# Side-chain substitutions in a nanobody against the MABP domain of MVB12A

A loop proline, met by a cluster of aromatic side chains from the binder, marks the site examined here. The target is the MABP domain of chicken multivesicular body subunit 12A (MVB12A), and the binder is a 116-residue nanobody. All structures and binding effects are computed rather than measured.

Target sequence: AAPLSGVGWAAGPESAPAGWSVITISVEGSAANLGKGFGHKGGYLCVSTAAPGSAGPVVTDVQVLSDRNPQPAGYSRAPEFPEPRSGVSRKKRLYVRLQPRGAAETAVFDIKLSGKSRAVPQYMKIGEIGSFAIWCKKGA

Starting nanobody: QLQLVESGGGLVQAGGSLRLSCTASGSVYYMGWFRQGPGKEREFVAYIPISDGTTYYADSVKGRFTISRDNAKNTLYLQMNSLKSEDTAVYYCAALANLYVPEYVWGKGTRVTVSS

Structure prediction before any mutation:
């Protein structure tokens, strides 16, 4: 498997850039529209995978933080598609650490979503947005 | 379109020092240095995210090289001290201009030769 090279938000499944995959379904098979609810337009997580042999960066960590927390050192705010102002959730921020392959001992290879009470074996829970828990799989 | 212009390469004796520069023509998220020695694959040297200046180094250069950035000049530096023959390479500036096409933009490189 290849590590991820990006994590972002898509306002709809069609909003992600070419070459990105949108996570539309939770591990239970539910529509994974994060933050959709009472008066709010939701959104979807999306990912890109590093091309084989690419010298480009890889995702080494993902954090979900309150909008009251400062941006963690070494991270970037995950991009939003189609535009930065489309804001899927005003209360939560998604941060991505991107590093060159030579700087990283581990990378993130997958992201899954589940209901809050459902554990995802062999994945690490990184947070919750709306009714979903977000899980990452790390490896070398 | 983002452009990166490196300078500062040259011939230097082992144990000596050299400072590389790289000026970016536009906004970047991350900048770094890679190098490619004779007959070798391009390898990571040092890297800095623009947002907070956290620095990262390859093990082979830790303690000898220092990466830094002048935000006002949009210029990346690599101070290389205690140079060894193994440091001989073409040094490339690299930058990440956006987060949706996660590929580096590369400079043309600057040659560093360390003589014994």
């Amino acid at each position: 498997a290849a590590p991820l090279s990006g994590v972002g938000w898509a306002a709809g499944p069609e909003s992600a850039p070419a070459g990105w995959s949108v996570i539309t379904i939770s591990v239970e098979g539910s529509a994974a529209n994060l933050g959709k609810g009472f008066g709010h337009k939701g959104g979807y997580l999306c990912v890109s995978t590093a091309a084989p042999g690419s010298a480009g960066p890889v995702v080494t960590d993902v954090q979900v933080l309150s909008d009251r927390n400062p941006q963690p050192a070494g991270y970037s705010r995950a991009p939003e598609f189609p535009e930065p102002r489309s804001g899927v959730s005003r209360k939560k921020r998604l941060y991505v650490r991107l590093q060159p392959r030579g700087a990283a001992e581990t990378a993130v290879f997958d992201i899954k979503l589940s209901g809050k009470s459902r554990a995802v074996p062999q994945y690490m829970k990184i947070g919750e947005i709306g009714s979903f828990a977000i899980w990452c799989k790390k490896g070398a | 379109q983002l452009q990166l212009v490196e300078s500062g390469g040259g011939l230097v004796q082992a144990g000596g020092s050299l400072r590389l520069s790289c000026t970016a023509s536009g906004s970047v998220y991350y900048m770094g240095w890679f190098r490619q020695g004779p007959g070798k694959e391009r390898e990571f040297v040092a890297y800095i995210p623009i947002s907070d200046g956290t620095t990262y180094y390859a093990d082979s250069v830790k303690g000898r090289f220092t990466i830094s950035r002048d935000n006002a000049k949009n210029t990346l530096y690599l101070q290389m001290n205690s140079l060894k023959s193994e440091d001989t390479a073409v040094y490339y500036c690299a930058a990440l201009a956006n987060l949706y096409v996660p590929e580096y933009v590369w400079g043309k490189g600057t040659r560093v030769t360390v003589s014994s």

Numbering is sequential along each chain and follows no antibody scheme. Initially, binder framework residues F34, F44 and Y47 surround that proline, target P100. Of the binder's three variable loops, CDR1 reaches target S76 and L98, CDR2 meets A73 and G74, and CDR3 spans S5, W20, A55 to P57, P79 and F81. Each design modifies the parent sequence, meaning the best so far, and is compared with it. Substitutions always refer to the binder.

## Y100P, E103W and Y104M

Judged against the parent sequence, Y100P, E103W and Y104M in CDR3 confer greatly diminished predicted binding. Proline, which has no amide hydrogen, loses the backbone hydrogen bond to target W20 and the packing on F81. Binder M104 keeps only G56 of the target's A55 to P57 loop, W103 finds no stable partner, and the nanobody shifts position.

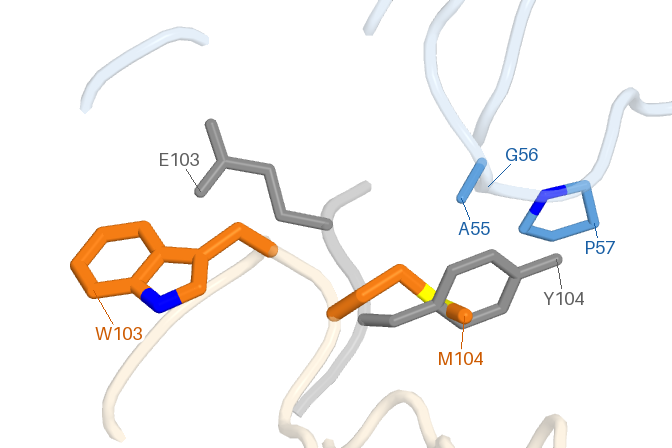
Y104M and E103W near target A55, G56 and P57, with the old binder laid onto the new pose, old side chains gray, new ones orange and target residues blue. In every panel, a dashed line is a polar contact in that particular model; the text follows the consensus of the predictions, so the two can differ.

## S51Q, L96S and Y104I

Modeling suggests that, upon S51Q, L96S and Y104I, the binder loses much of its affinity. No reliable complex emerges. In the parent, binder S51 is peripheral, whereas L96 and Y104 both cover target P57, so loss of that nonpolar cover is a plausible cause.

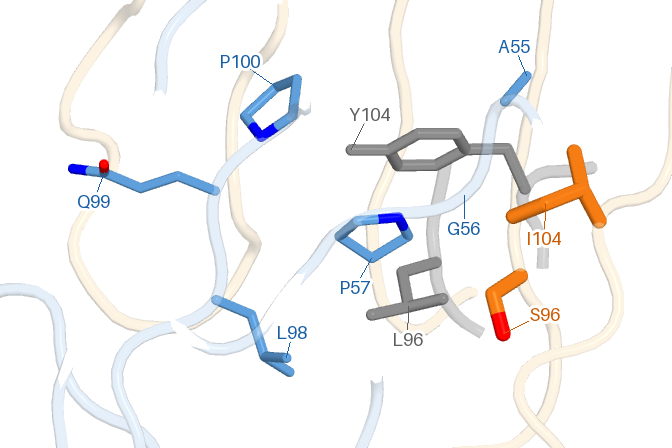
Y104I and L96S with target A55 to P57 and L98 to P100.

## P102F and Y104H

For the P102F and Y104H variant, the computed verdict is strongly detrimental. Binder F102 extends beyond target S5 to G6, W20 and S48, and H104 hydrogen bonds to the target A55 backbone. Losses in the framework may outweigh these gains: binder F34 leaves target P100, and Y47 releases target L98 and Q99.

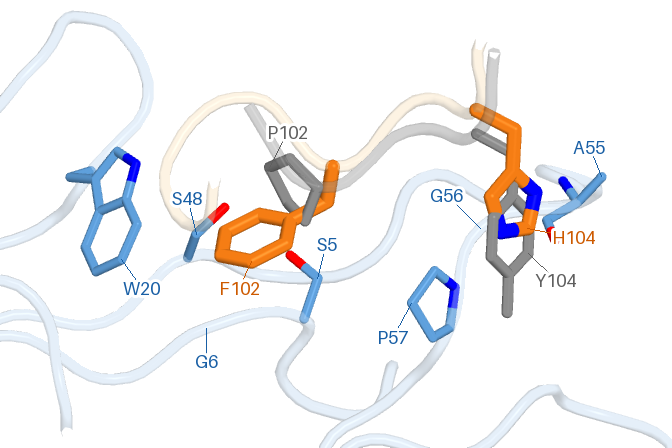
P102F and Y104H with target S5, G6, W20, S48 and A55 to P57.

## Y30N and L99T

Y30N with L99T amounts to a large predicted setback. Binder residue 30 trades its hydrogen bond to target S76 for one to the L98 backbone, and the shorter threonine lies against target S76 instead of P79. Both target P57 and P100 also lose a partner, suggesting that new polar contacts repay lost proline packing poorly.

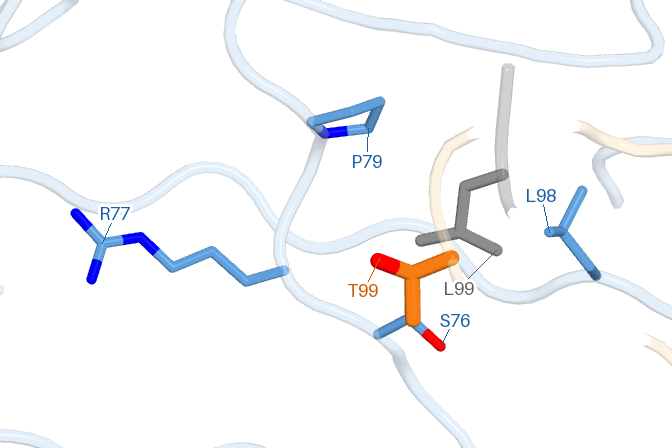
L99T with target S76, R77, P79 and L98.

## P49Y and L99S

P49Y and L99S probably disfavor binding in the model. Binder Y49 gains packing on target G74 and Y75 and a hydrogen bond to the latter's backbone, but S99 only grazes target P79, and Y47 loses its hold on target L98 and Q99. Serine may be too small and polar to replace leucine.

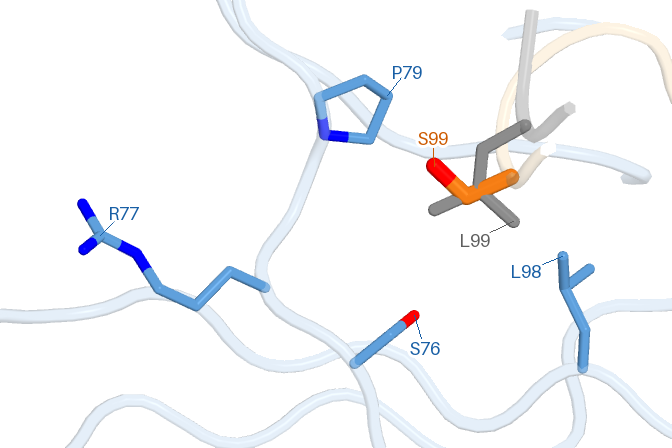
L99S with target S76, R77, P79 and L98.

## Y47L, L99F and Y100V

Relative to the parent sequence, Y47L, L99F and Y100V confer far weaker predicted binding. The original residues engage target L98 to P100, P79, W20 and F81. With all three changed, the nanobody cannot be placed reliably, and no single substitution can be blamed.

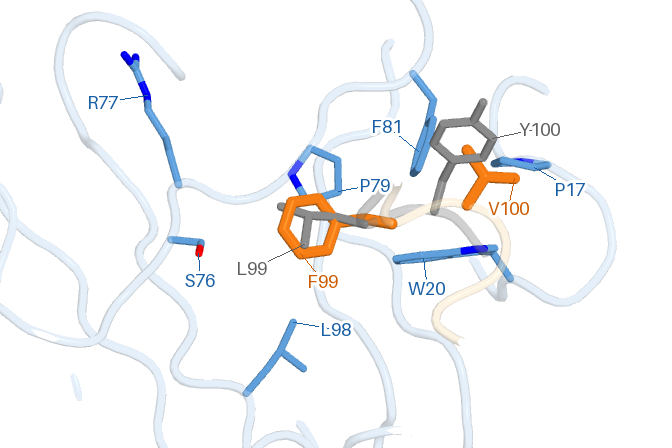
Y100V and L99F with target W20, S76, P79 and F81.

## Y100A and P102S

Modeling suggests that the binder retains its affinity upon Y100A and P102S. Alanine keeps the hydrogen bond to target W20, which uses the binder's backbone, and packs against P17 and F81. Serine hydrogen bonds to target S5 and S48. The pair brings no net advantage and is not carried forward.

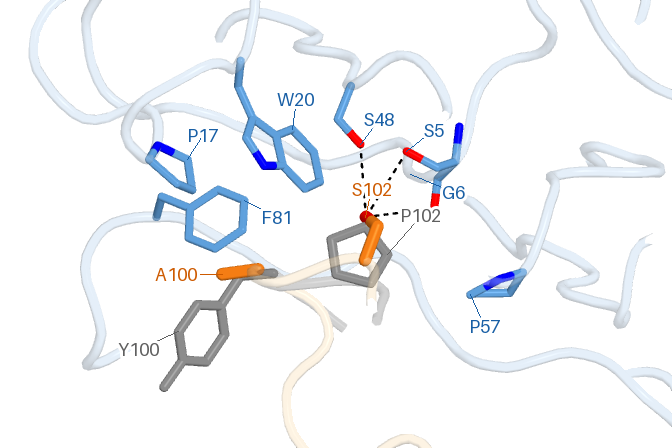
P102S and Y100A with target S5, P17, W20, S48 and F81.

## Y29I and Y104F

The computed verdict on Y29I with Y104F is beneficial, and this design becomes the parent sequence. Binder F104 keeps the ring against target A55 to P57 and also reaches P100, a nonpolar setting that suits phenylalanine. Binder L99 adds target S76 and L98, and Y100 adds target P79. Although I29 makes no lasting contact, its contribution cannot be separated from that of F104.

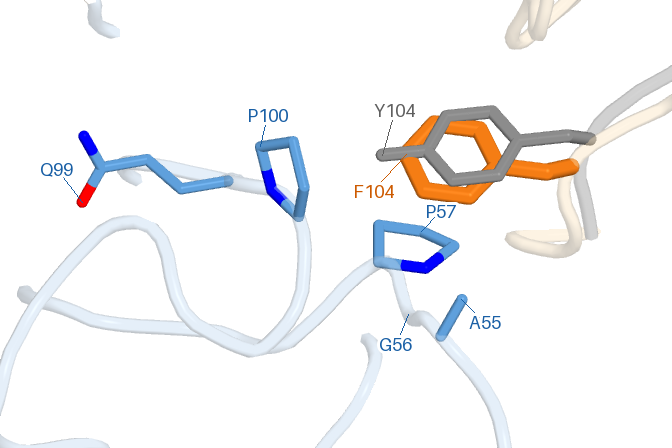
Y104F with target A55 to P57, Q99 and P100.

## Y30F and Y100S

Y30F with Y100S is predicted to be a neutral change. Lacking the hydroxyl, binder F30 gives up target S76 and lies along L98 to P100. Binder S100 still holds target W20 through its backbone and touches F81, again suggesting that a ring is optional here.

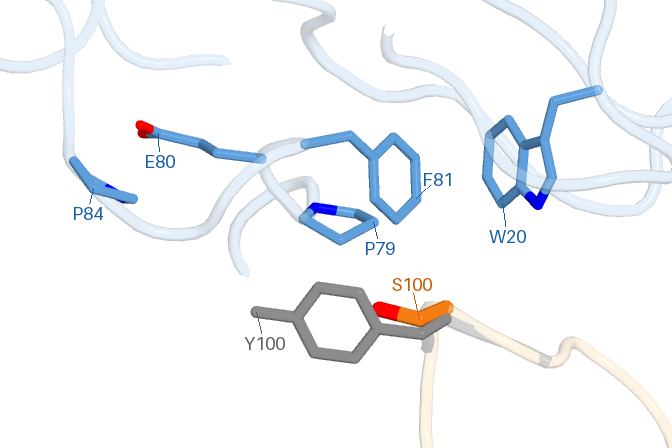
Y100S with target W20, P79 and F81.

## S51H and Y100I

S51H and Y100I have a neutral influence on modeled binding. Binder residue 51 has no consistent partner before or after. Isoleucine preserves the backbone bond to target W20 and the packing on F81, while exchanging P79 for P17.

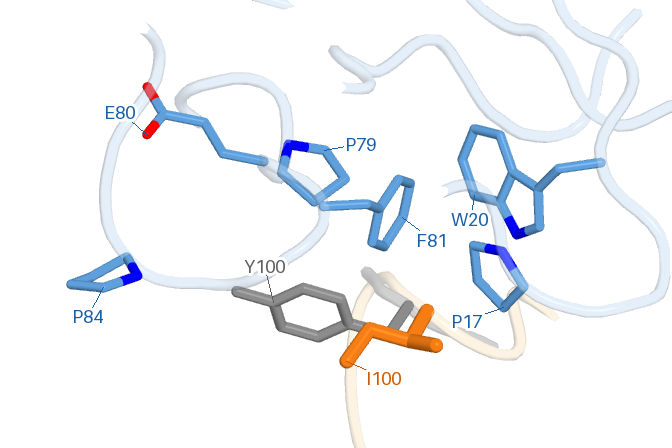
Y100I with target P17, W20, P79 and F81.

## Y47K, Y56T and L99M

Compared with the parent sequence, Y47K, Y56T and L99M confer sharply diminished predicted binding. There is no dependable structure to interpret. Replacing the ring beside target P100 with a charged lysine may be costly, although the leucine against target S76, P79 and L98 is also gone.

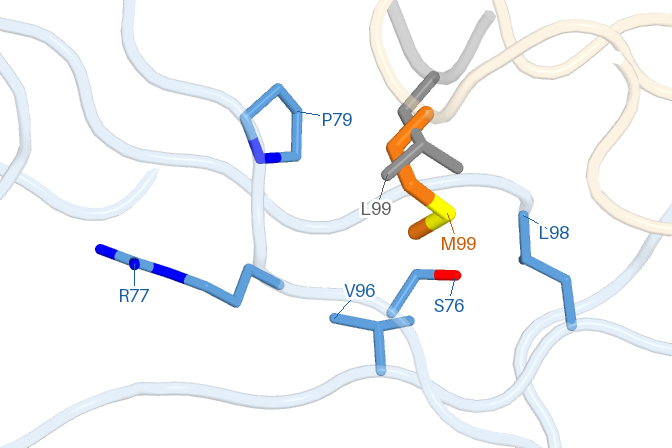
L99M with target S76, P79 and L98.

## V101E, E103R and F104Y

Modeling suggests that, upon V101E, E103R and F104Y, the binder gains slightly in affinity, making this the parent sequence. The contacts do not explain the gain. Binder E101 has no stable partner, R103 only brushes target P57 as the glutamate did, and Y104 gives up target P100.

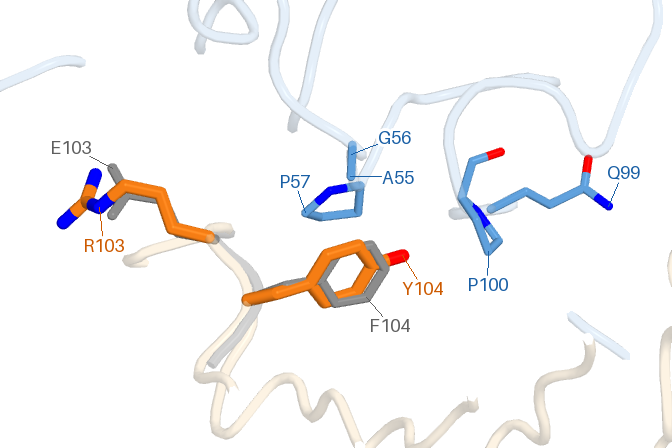
F104Y and E103R with target A55 to P57, Q99 and P100.

## P49I, R103E and Y104F

The combination of P49I, R103E and Y104F is computed to be inconsequential. Binder I49 settles against target G74, F104 regains target P100, and E103 stays at the margin. The added packing does not displace the parent.

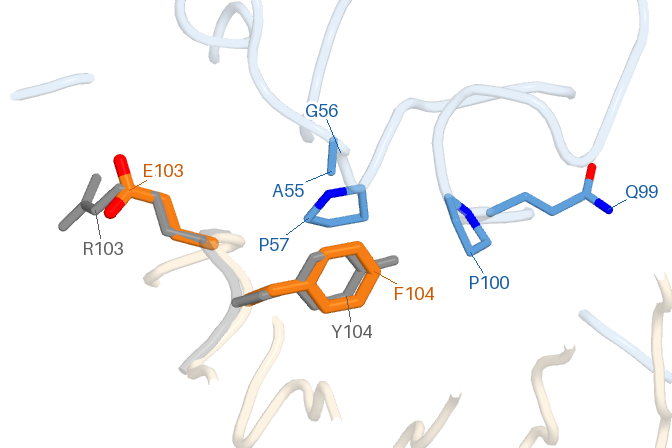
Y104F and R103E with target A55 to P57, Q99 and P100.

## I50V, E101V and Y104F

Together, I50V, E101V and Y104F make a neutral change in predicted binding. Binder positions 50 and 101 stay out of regular contact, while F104 again reaches target P100. Tyrosine and phenylalanine thus appear nearly interchangeable here.

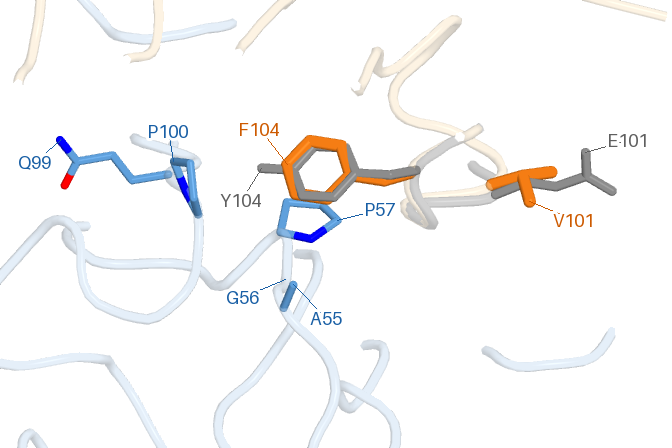
Y104F and E101V with target A55 to P57, Q99 and P100.

## I29L, Y30G and R103E

I29L, Y30G and R103E neither favor nor disfavor modeled binding. Glycine removes the hydrogen bond to target S76 and the packing on L98, while the other two positions remain peripheral. New hydrogen bonds from binder S51 and Y56 to target G74 and Q99, respectively, may compensate.

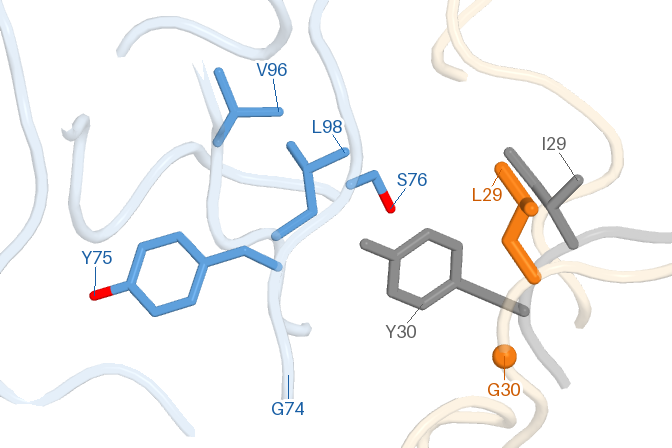
Y30G and I29L with target G74 to S76, V96 and L98.

## T54N and P102N

Judged against the parent sequence, T54N and P102N confer much poorer predicted binding. Binder N102 hydrogen bonds to target S5 and S48, as the tolerated serine did, and N54 makes no lasting contact. The cost may lie elsewhere, since binder F34 leaves target P100 and D52 loses its bond to target G74.

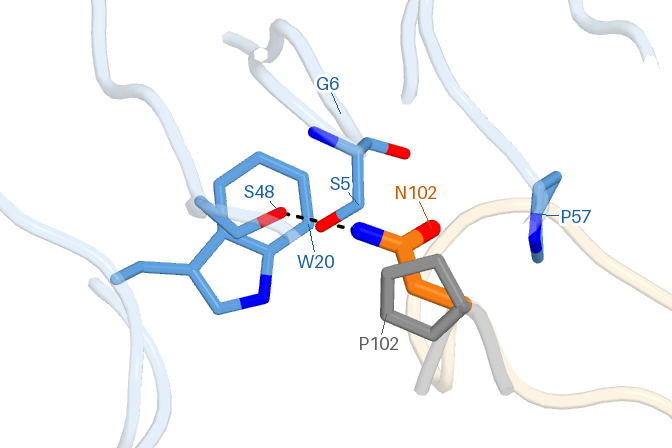
P102N with target S5, W20 and S48.

## Y30V, S51T and Y100I

Modeling suggests that the binder loses affinity upon Y30V, S51T and Y100I. Binder I100 maintains the contacts with target W20 and F81, but V30 abandons target S76 and L98, and T51 has no partner. Unlike the glycine design, this one gains nothing elsewhere, which may explain the difference.

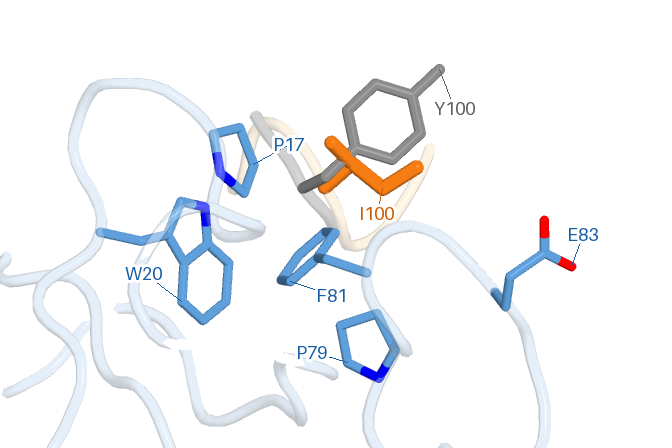
Y100I with target P17, W20, P79 and F81.

## Y30G, P49I and Y104F

For Y30G, P49I and Y104F, the computed verdict is beneficial, and all three are kept. Binder G30 forfeits the tyrosine's contacts, I49 grazes target L98, and F104 reaches target P100. Binder Y47 releases target Q99, while Y56 gains target Q99 and A103 and F44 gains target G102. Each substitution also occurs in a neutral design, so the benefit may depend on their combination or on retaining binder R103.

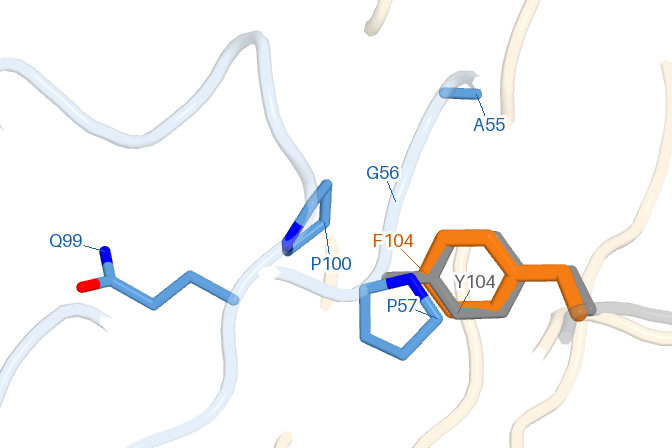
Y104F with target A55 to P57, Q99 and P100.

## Y29I, Y30G, P49I, V101E, E103R and Y104F together

This last design is the best overall, with a confidently modeled interface and far better predicted binding than the start.

Final nanobody: QLQLVESGGGLVQAGGSLRLSCTASGSVIGMGWFRQGPGKEREFVAYIIISDGTTYYADSVKGRFTISRDNAKNTLYLQMNSLKSEDTAVYYCAALANLYEPRFVWGKGTRVTVSS

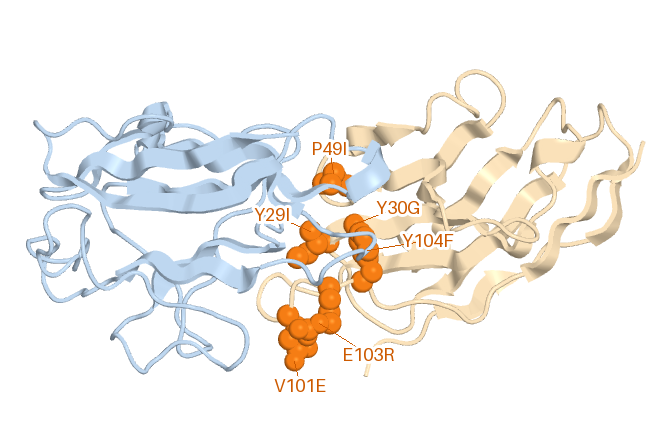
The final complex, with the target pale blue, the binder pale orange and side chains that differ from the start as orange spheres.

The predictions favor a binder that covers the target's loop prolines with nonpolar side chains. Binder F34, F44 and Y47 enclose target P100, with Y56 alongside on target Q99 and A103. Binder L96, W106 and a phenylalanine or tyrosine at 104 cover target A55 to P57, and leucine at 99 covers target P79. Hydrogen bonds join binder D52 to target G74 and the backbone of binder residue 100 to target W20.

There is latitude at binder position 100, where alanine, serine and isoleucine each appear in neutral designs. Position 102 accepts proline or serine, and position 30 can shrink to glycine when contacts form elsewhere. Because the substitutions come in groups, the cautions are inferences: the predictions argue against replacing binder Y47, L96 or L99, against proline or valine at 100, against phenylalanine or asparagine at 102, and against methionine, isoleucine or histidine at 104.